A phenylalanine in a loop near the target's N-terminus lies within reach of two binder helices, at a site that also includes a proline, a histidine and a group of aliphatic side chains. The target is a putative restriction endonuclease domain-containing protein from Cyanophyceae, possibly a single domain of it, and the binder is an 85-residue minibinder.

Target sequence: MSVQLSPHKFTVDDYGKMAEIGVLKAGDRVELIRGEIIEMSPIGTRHAATVARLINLFINRLGNRAIAWPQNSIQLGNNSQPQPDVTLLQPRDDFYATQHPQPQDIFLLVEVADTTLEGDRTIKIPLYAEHHIPEVWLVNLPENCLQVYRQPTATGYQIISQFYPGDTLSLQTFPDITINVNQILGTPPGV

Starting binder: MSKELLKRLMALIIKAQQVGGFTEKELKEIDRAIVFMLKEIDKMLRDGSDYSEKDMKESEKILDKIEARLKKAAKEAGVKLPPLN

Modelled complex:
């Protein structure tokens, strides 16, 4: 049986009210994906280190040209509120204190996959494409590579590239920013 | 009290997604319980007004039935469920 049943399609408004009243507490690592409340996987040390490298890299290279948004919610339509590992957002004076970031606010969205790669590829990447997130990175820790998705359509991203240690790439929105993939992946375990 | 029922409902929904096998009738019953709990949350946020004891007890009965069915299905599938309450 491969059909995932959802008895109710939660809205972002429902989800926000549940958080406000205290049904969703700090220890509940959940996301709202296509109307379903889904548990997030635990974060290991390699995953956490990768997020830290990304945040440090982006802050040092971009400064006030973007807001680095680590492990915080974004809103995608009325039925999805994921928590990407890192998002780069258009600058805003209130730092999104009054509203969750939305697709038009997002320059780049990064997911770090240690044990969640298949879920990210089959569920989240298509969701991001449908909402026209312009560039998505999937940091594939098991395979020690960076997968880059660009040119979103309703059915997926049209350009998918893969980068390995030693390779460089530029951010789509900030082509003057060139990054060596080693700055993201770091040193593989056992070295 | 309604926070506890909604927490129980959320846990039930998450576990139901892992086990599967609910009938269309059972999904409709779960949906009705969800709608009821969301309406109770709206009341609490708006003015803290009293809730209907009858509707609360009916929702608890529905949740008890679904919880029992989920435990049976999980046992048959060899999946261990943590306590839901």
């Amino acid at each position: 049986m491969s059909v995932q049943l959802s008895p109710h399609k939660f809205t972002v408004d429902d989800y926000g009210k549940m958080a406000e009243i205290g049904v969703l507490k700090a220890g509940d690592r959940v996301e709202l994906i296509r109307g379903e409340i889904i548990e997030m996987s635990p974060i290991g040390t390699r995953h956490a280190a990768t997020v830290a490298r990304l945040i440090n890299l982006f802050i040092n290279r971009l400064g006030n040209r973007a807001i680095a948004w680590p492990q915080n919610s974004i809103q995608l339509g009325n039925n999805s509120q994921p928590q990407p590992d890192v998002t780069l957002l258009q600058p805003r004076d209130d730092f999104y204190a009054t509203q969750h970031p939305q697709p038009q606010d997002i320059f780049l969205l990064v997911e770090v996959a240690d044990t969640t790669l298949e879920g990210d590829r089959t569920i989240k990447i298509p969701l991001y494409a449908e909402h026209h997130i312009p560039e998505v990175w999937l940091v594939n820790l098991p395979e020690n590579c960076l997968q880059v998705y660009r040119q979103p359509t309703a059915t997926g991203y049209q350009i998918i590239s893969q980068f390995y240690p030693g390779d460089t790439l530029s951010l789509q929105t900030f082509p003057d920013i060139t990054i060596n993939v080693n700055q993201i992946l770091g040193t593989p375990p056992g070295v | 009290m309604s926070k506890e029922l909604l927490k129980r409902l959320m846990a039930l929904i998450i576990k139901a997604q892992q086990v599967g096998g609910f009938t269309e009738k059972e999904l409709k019953e779960i949906d009705r319980a969800i709608v009821f709990m969301l309406k109770e949350i709206d009341k609490m946020l708006r003015d803290g007004s009293d809730y209907s004891e009858k509707d609360m007890k009916e929702s608890e009965k529905i949740l008890d039935k679904i919880e029992a069915r989920l435990k049976k299905a999980a046992k048959e599938a060899g999946v261990k469920l943590p306590p839901l309450n």

At the outset, the binder's first helix touches the target's Phe10, Ile21, Val23, Leu24, Ile37 and Glu39, while its second runs from the loop around target Pro7 to the helix carrying target Lys17. All structures and outcomes here are computed rather than measured, with effects on binding inferred from the interfaces of modelled complexes. Each design is built on and compared with the best so far, called the parent.

## Design 1: K3N

Binder Lys3, in the first helix, hydrogen-bonds to the backbone of target Ile21. With asparagine in its place, predicted binding is essentially unchanged, and the parent is retained. Asn3 makes the same hydrogen bond, suggesting that either polar side chain can supply it. A new contact between binder Met37 and target Met18 brings no evident benefit.

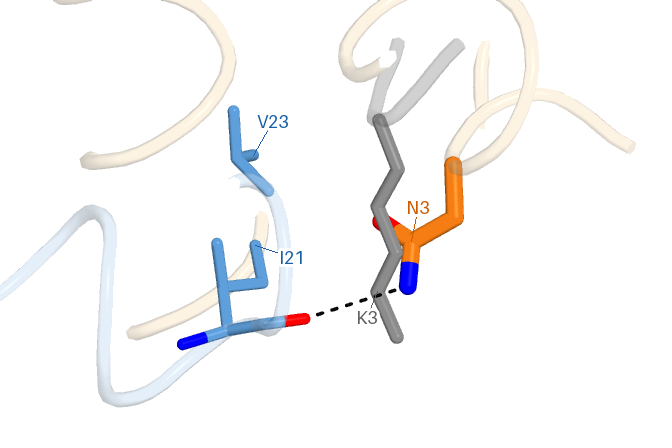
K3N beside target Ile21 and Val23, with the old side chain in gray, the new one in orange and target residues in blue. Each close-up shows one of several predicted models, with close polar atoms joined by dashes; the text counts only contacts that most of the models share.

## Design 2: I34V

In the binder's second helix, Ile34 rests against target Pro7, His8 and Phe10. The valine variant is predicted to bind far more tightly and becomes the parent. Val34 keeps His8 and Phe10 but leaves Pro7, and binder Gln17 gains a hydrogen bond to the backbone of target Ile37. Removing one carbon may relieve crowding and let both helices settle more favorably.

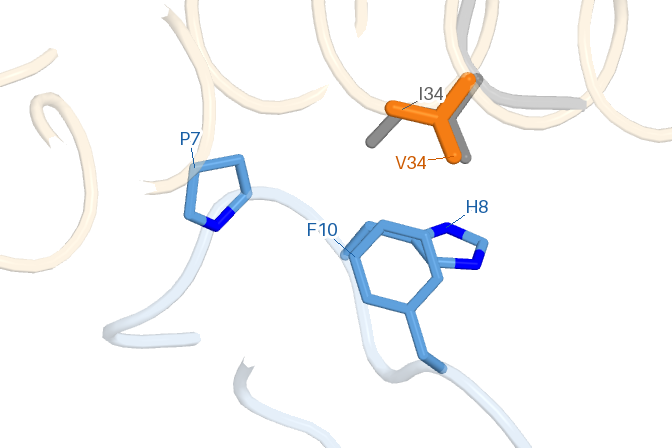
I34V with target Pro7, His8 and Phe10.

## Design 3: A16V

Ala16, in the binder's first helix, only grazes target Pro7. The predicted effect of substituting valine is positive, and the change is carried forward. Val16 packs against the proline, and binder Leu38 picks up contact with target His8. The larger nonpolar side chain probably fills space beside the proline ring that alanine leaves open.

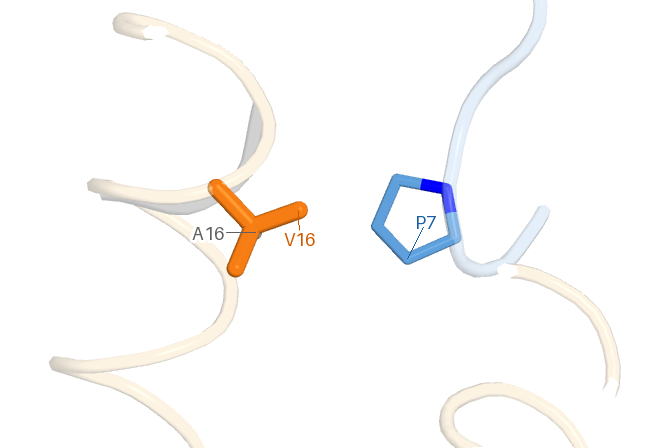
A16V with target Pro7.

## Design 4: L27K

Lysine replaces binder Leu27, a second-helix residue lying along target Leu5, Ser6 and Pro7. This design is predicted to bind much more weakly, so leucine stays. Lys27 holds only Pro7, and binder Ile13 and Gln17 both lose that proline. A charged side chain seems a poor cover for this largely nonpolar stretch, with consequences that reach the other helix.

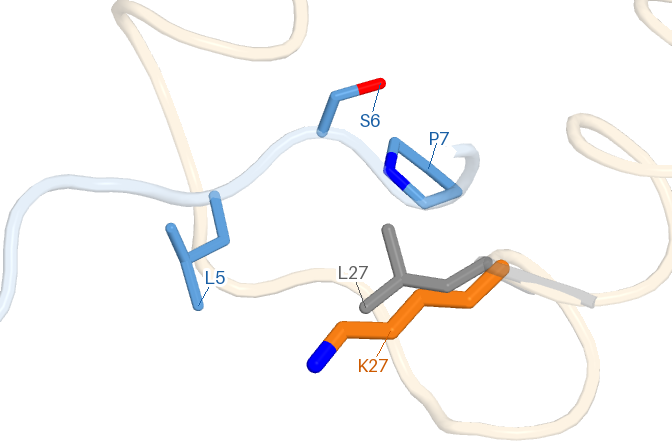
L27K with target Leu5, Ser6 and Pro7.

## Design 5: K3L

In the current parent, binder Lys3 makes only glancing contact with target Ile21 and Val23. Changing it to leucine has a neutral predicted effect and is not adopted. Leu3 lies against target Ile21, Gly22 and Val23, and binder Met44 reaches Ile21, but binder Lys7 loses Val23. These gains and losses may offset one another.

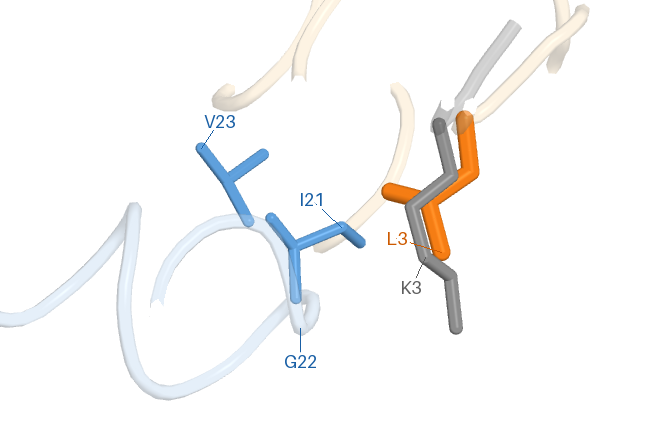
K3L with target Ile21, Gly22 and Val23.

## Design 6: L6D

Binder Leu6, in the first helix, contacts target Val23. With aspartate here, the binder is predicted to bind more tightly, making this the new parent. Asp6 still touches Val23, and binder Lys3 now meets target Gly22. These contacts do not readily explain the gain, although a negative charge might complement the nearby binder lysines.

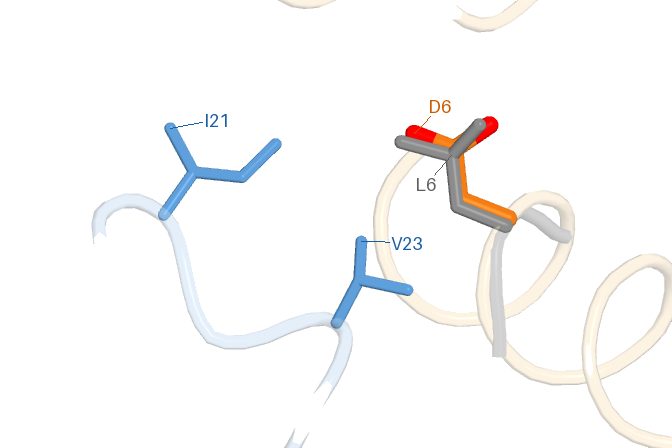
L6D with target Ile21 and Val23.

## Design 7: K28A

Lys28, in the binder's second helix, has no persistent contact with the target. Trimming it to alanine leaves predicted binding about the same, and the parent stands. Alanine finds no partner either, as expected for a position outside the interface.

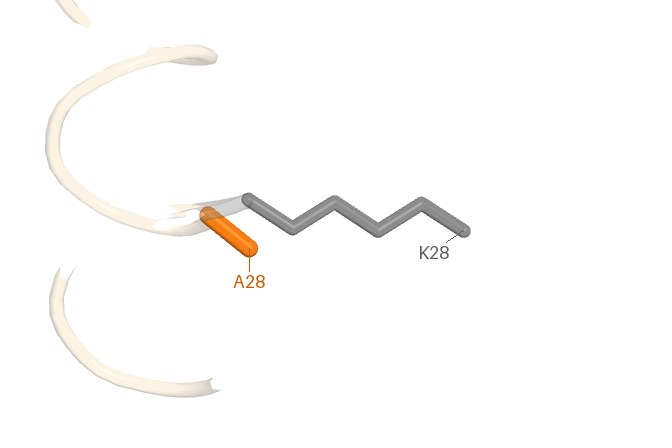
K28A, with no target residue near enough to be drawn.

## Design 8: L45I

Binder Leu45, which meets Lys17, Glu20 and Ile21 on the target helix, becomes isoleucine. No appreciable change in binding is predicted, and leucine remains. Ile45 keeps Lys17 and Ile21 while losing Glu20, which suggests that the exact branching of this side chain matters little.

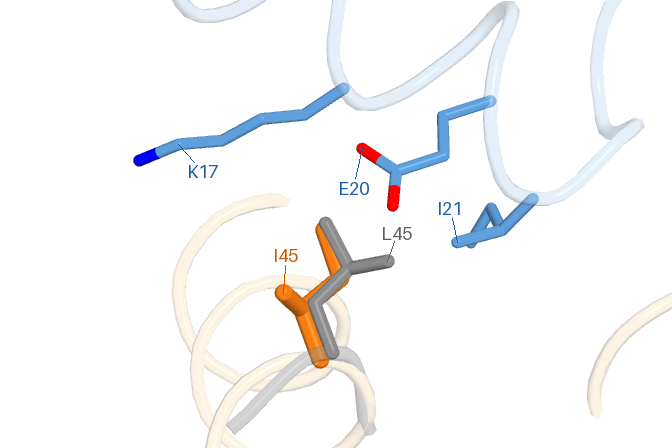
L45I with target Lys17, Glu20 and Ile21.

## Design 9: Q17W

Binder Gln17, in the first helix, touches target Pro7 and Glu36 and hydrogen-bonds to the backbone of target Ile37. The predicted effect of tryptophan is strongly negative, and the substitution is discarded. Trp17 retains only Glu36. The bulky indole apparently cannot reproduce the fit of the slender amide against the target strand, and the lost hydrogen bond is a likely part of the cost.

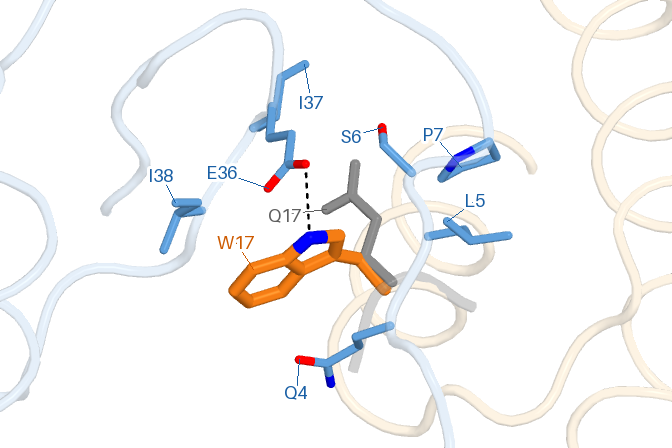
Q17W with target residues including Pro7, Glu36 and Ile37.

## Design 10: I13L

Ile13, in the binder's first helix, sits against target Pro7. A leucine here is predicted to bind about as tightly as the parent, which is kept. Leu13 adds target Phe10, but binder Val16 loses Pro7 and binder Gln17 loses target Glu36. Packing appears to be redistributed without a net gain.

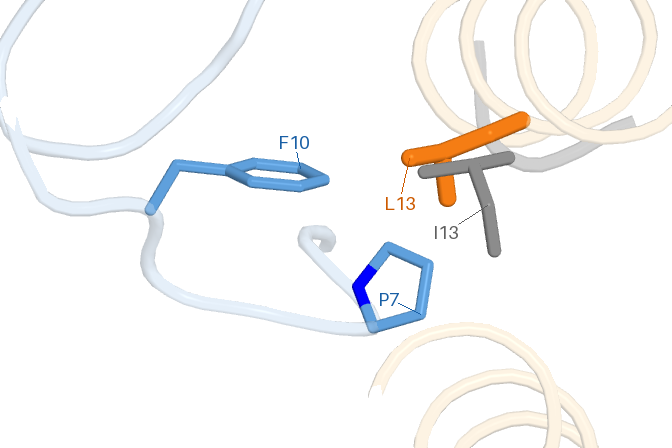
I13L with target Pro7 and Phe10.

## Design 11: V35T

Threonine replaces binder Val35, a second-helix residue that just brushes target His8. The predicted effect is negligible, so valine stays. Thr35 is equally marginal to the interface, and its similar shape probably lets the added hydroxyl pass without consequence.

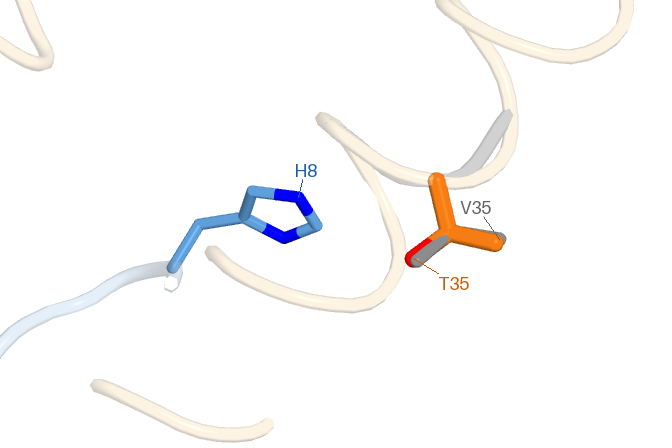
V35T with target His8.

## Design 12: K3L/M10L/I13V

Three residues of the binder's first helix change together. In the parent, Lys3 touches target Gly22, Met10 lies among target Phe10, Met18, Val23 and Ile37, and Ile13 meets target Pro7. The combination is predicted to bind more tightly, and all three substitutions pass into the new parent.

Leu3 covers Gly22 and Val23, Leu10 exchanges Phe10 for target Leu24, and Val13 only skims Pro7 and Phe10. Binder Asp42 also gains packing against target Lys17. The leucines may suit the nonpolar patch around Val23, but no single substitution can be credited. K3L alone has a neutral predicted effect in design 5, although on a different parent.

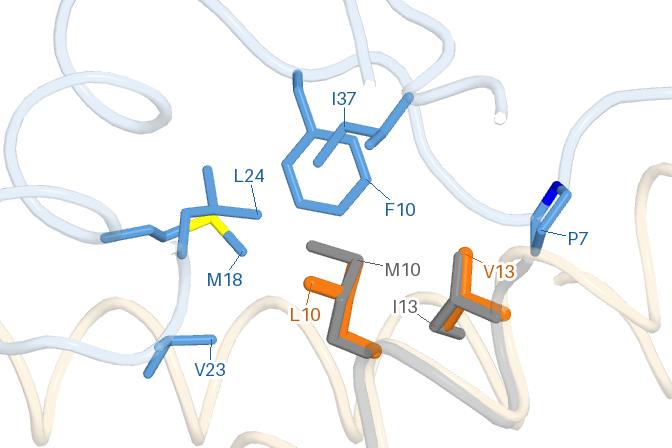
M10L/I13V with target Pro7, Phe10, Met18, Val23, Leu24 and Ile37.

## Design 13: L38Y

Binder Leu38, in the second helix, is in contact with target His8, Asp14 and Met18. The tyrosine variant is predicted to bind more weakly and is set aside. Tyr38 hydrogen-bonds to His8 and touches target Phe10 and Asp14, but leaves Met18. Although binder Leu27 gains target Ser6, binder Leu10 loses target Met18 and Ile37, and binder Ile41 loses target Lys17. The ring may disturb the surrounding packing by more than its hydrogen bond repays.

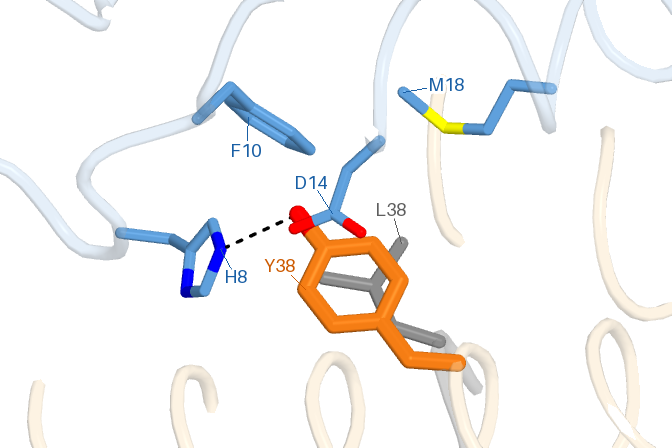
L38Y with target His8, Phe10, Asp14 and Met18.

## Design 14: L10E/K15A/L45Y

Before these substitutions, binder Leu10 nestles among target Met18, Val23, Leu24 and Ile37, binder Lys15 scarcely reaches target Glu39, and binder Leu45 contacts target Lys17 and Glu20. Together they have a large negative predicted effect, and none is kept. The binder cannot be placed reliably on the target, so its new contacts are unknown. Burying glutamate in a hydrophobic patch is a plausible cause, but its effect cannot be separated from those of the other two changes.

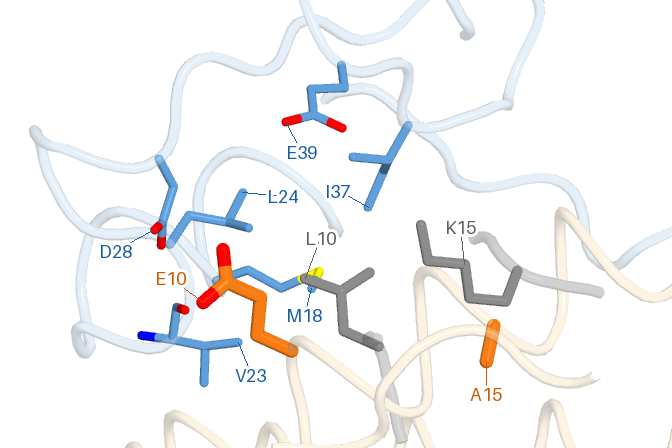
L10E/K15A with target residues including Met18, Val23, Leu24, Ile37 and Glu39.

## Design 15: K7Y

Binder Lys7, in the first helix, leans on target Val23 and sits near the like charge of target Lys25. Tyrosine makes little difference to predicted binding, and the parent is retained. Tyr7 packs against Lys25 instead of Val23, while binder Leu3 gains target Ile21. Relief of charge repulsion may be balanced by the lost valine contact.

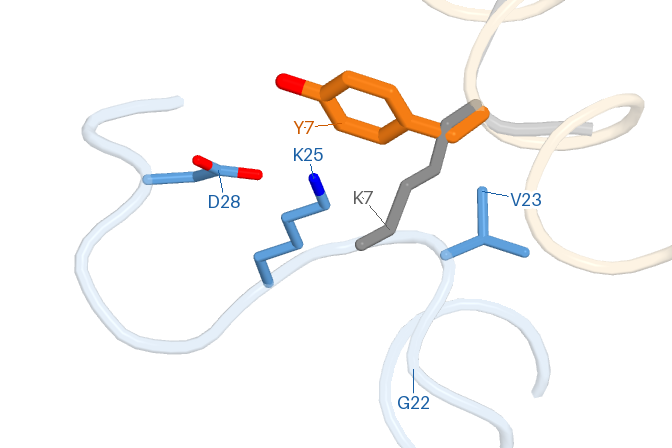
K7Y with target Gly22, Val23, Lys25 and Asp28.

## The resulting interface

Design 12 is the best overall. It carries K3L/L6D/M10L/I13V/A16V/I34V, has a confidently modelled interface, and is predicted to bind far more tightly than the starting binder.

Final binder: MSLELDKRLLALVIKVQQVGGFTEKELKEIDRAVVFMLKEIDKMLRDGSDYSEKDMKESEKILDKIEARLKKAAKEAGVKLPPLN

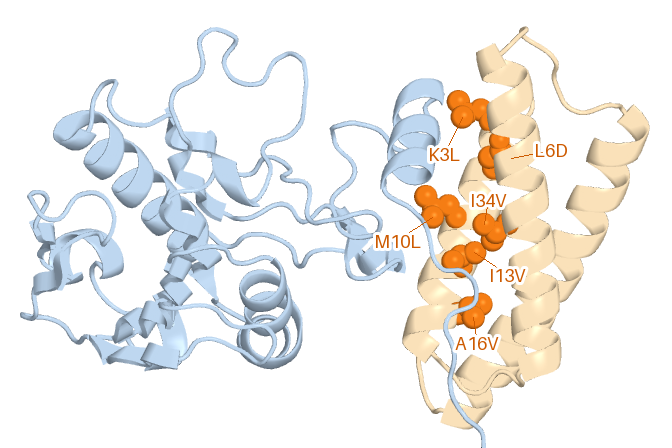
The whole final complex, with the target in pale blue, the binder in pale orange and side chains that differ from the start as orange spheres.

The predictions favor aliphatic side chains of well-matched size along the target loop from Leu5 to Phe10, with valine at binder positions 16 and 34 and leucine at 27. Binder Leu10 and Leu38 extend this nonpolar surface over target Met18. Near target Val23, aspartate is preferred to leucine at binder position 6, for uncertain reasons. Among polar contacts, the hydrogen bond from binder Gln17 to the backbone of target Ile37 has the best support. The model also pairs binder Gln18, Asp31 and Asp42 with target Glu39, His8 and Lys17, respectively, though no substitution tests these.

Binder positions 3, 7, 13, 28, 35 and 45 tolerate the single substitutions tried. The predictions argue against lysine at 27, tryptophan at 17, tyrosine at 38 and, less certainly, glutamate at 10. They favor a binder that covers the nonpolar surface without crowding it and keeps a slim hydrogen-bonding side chain against the target strand.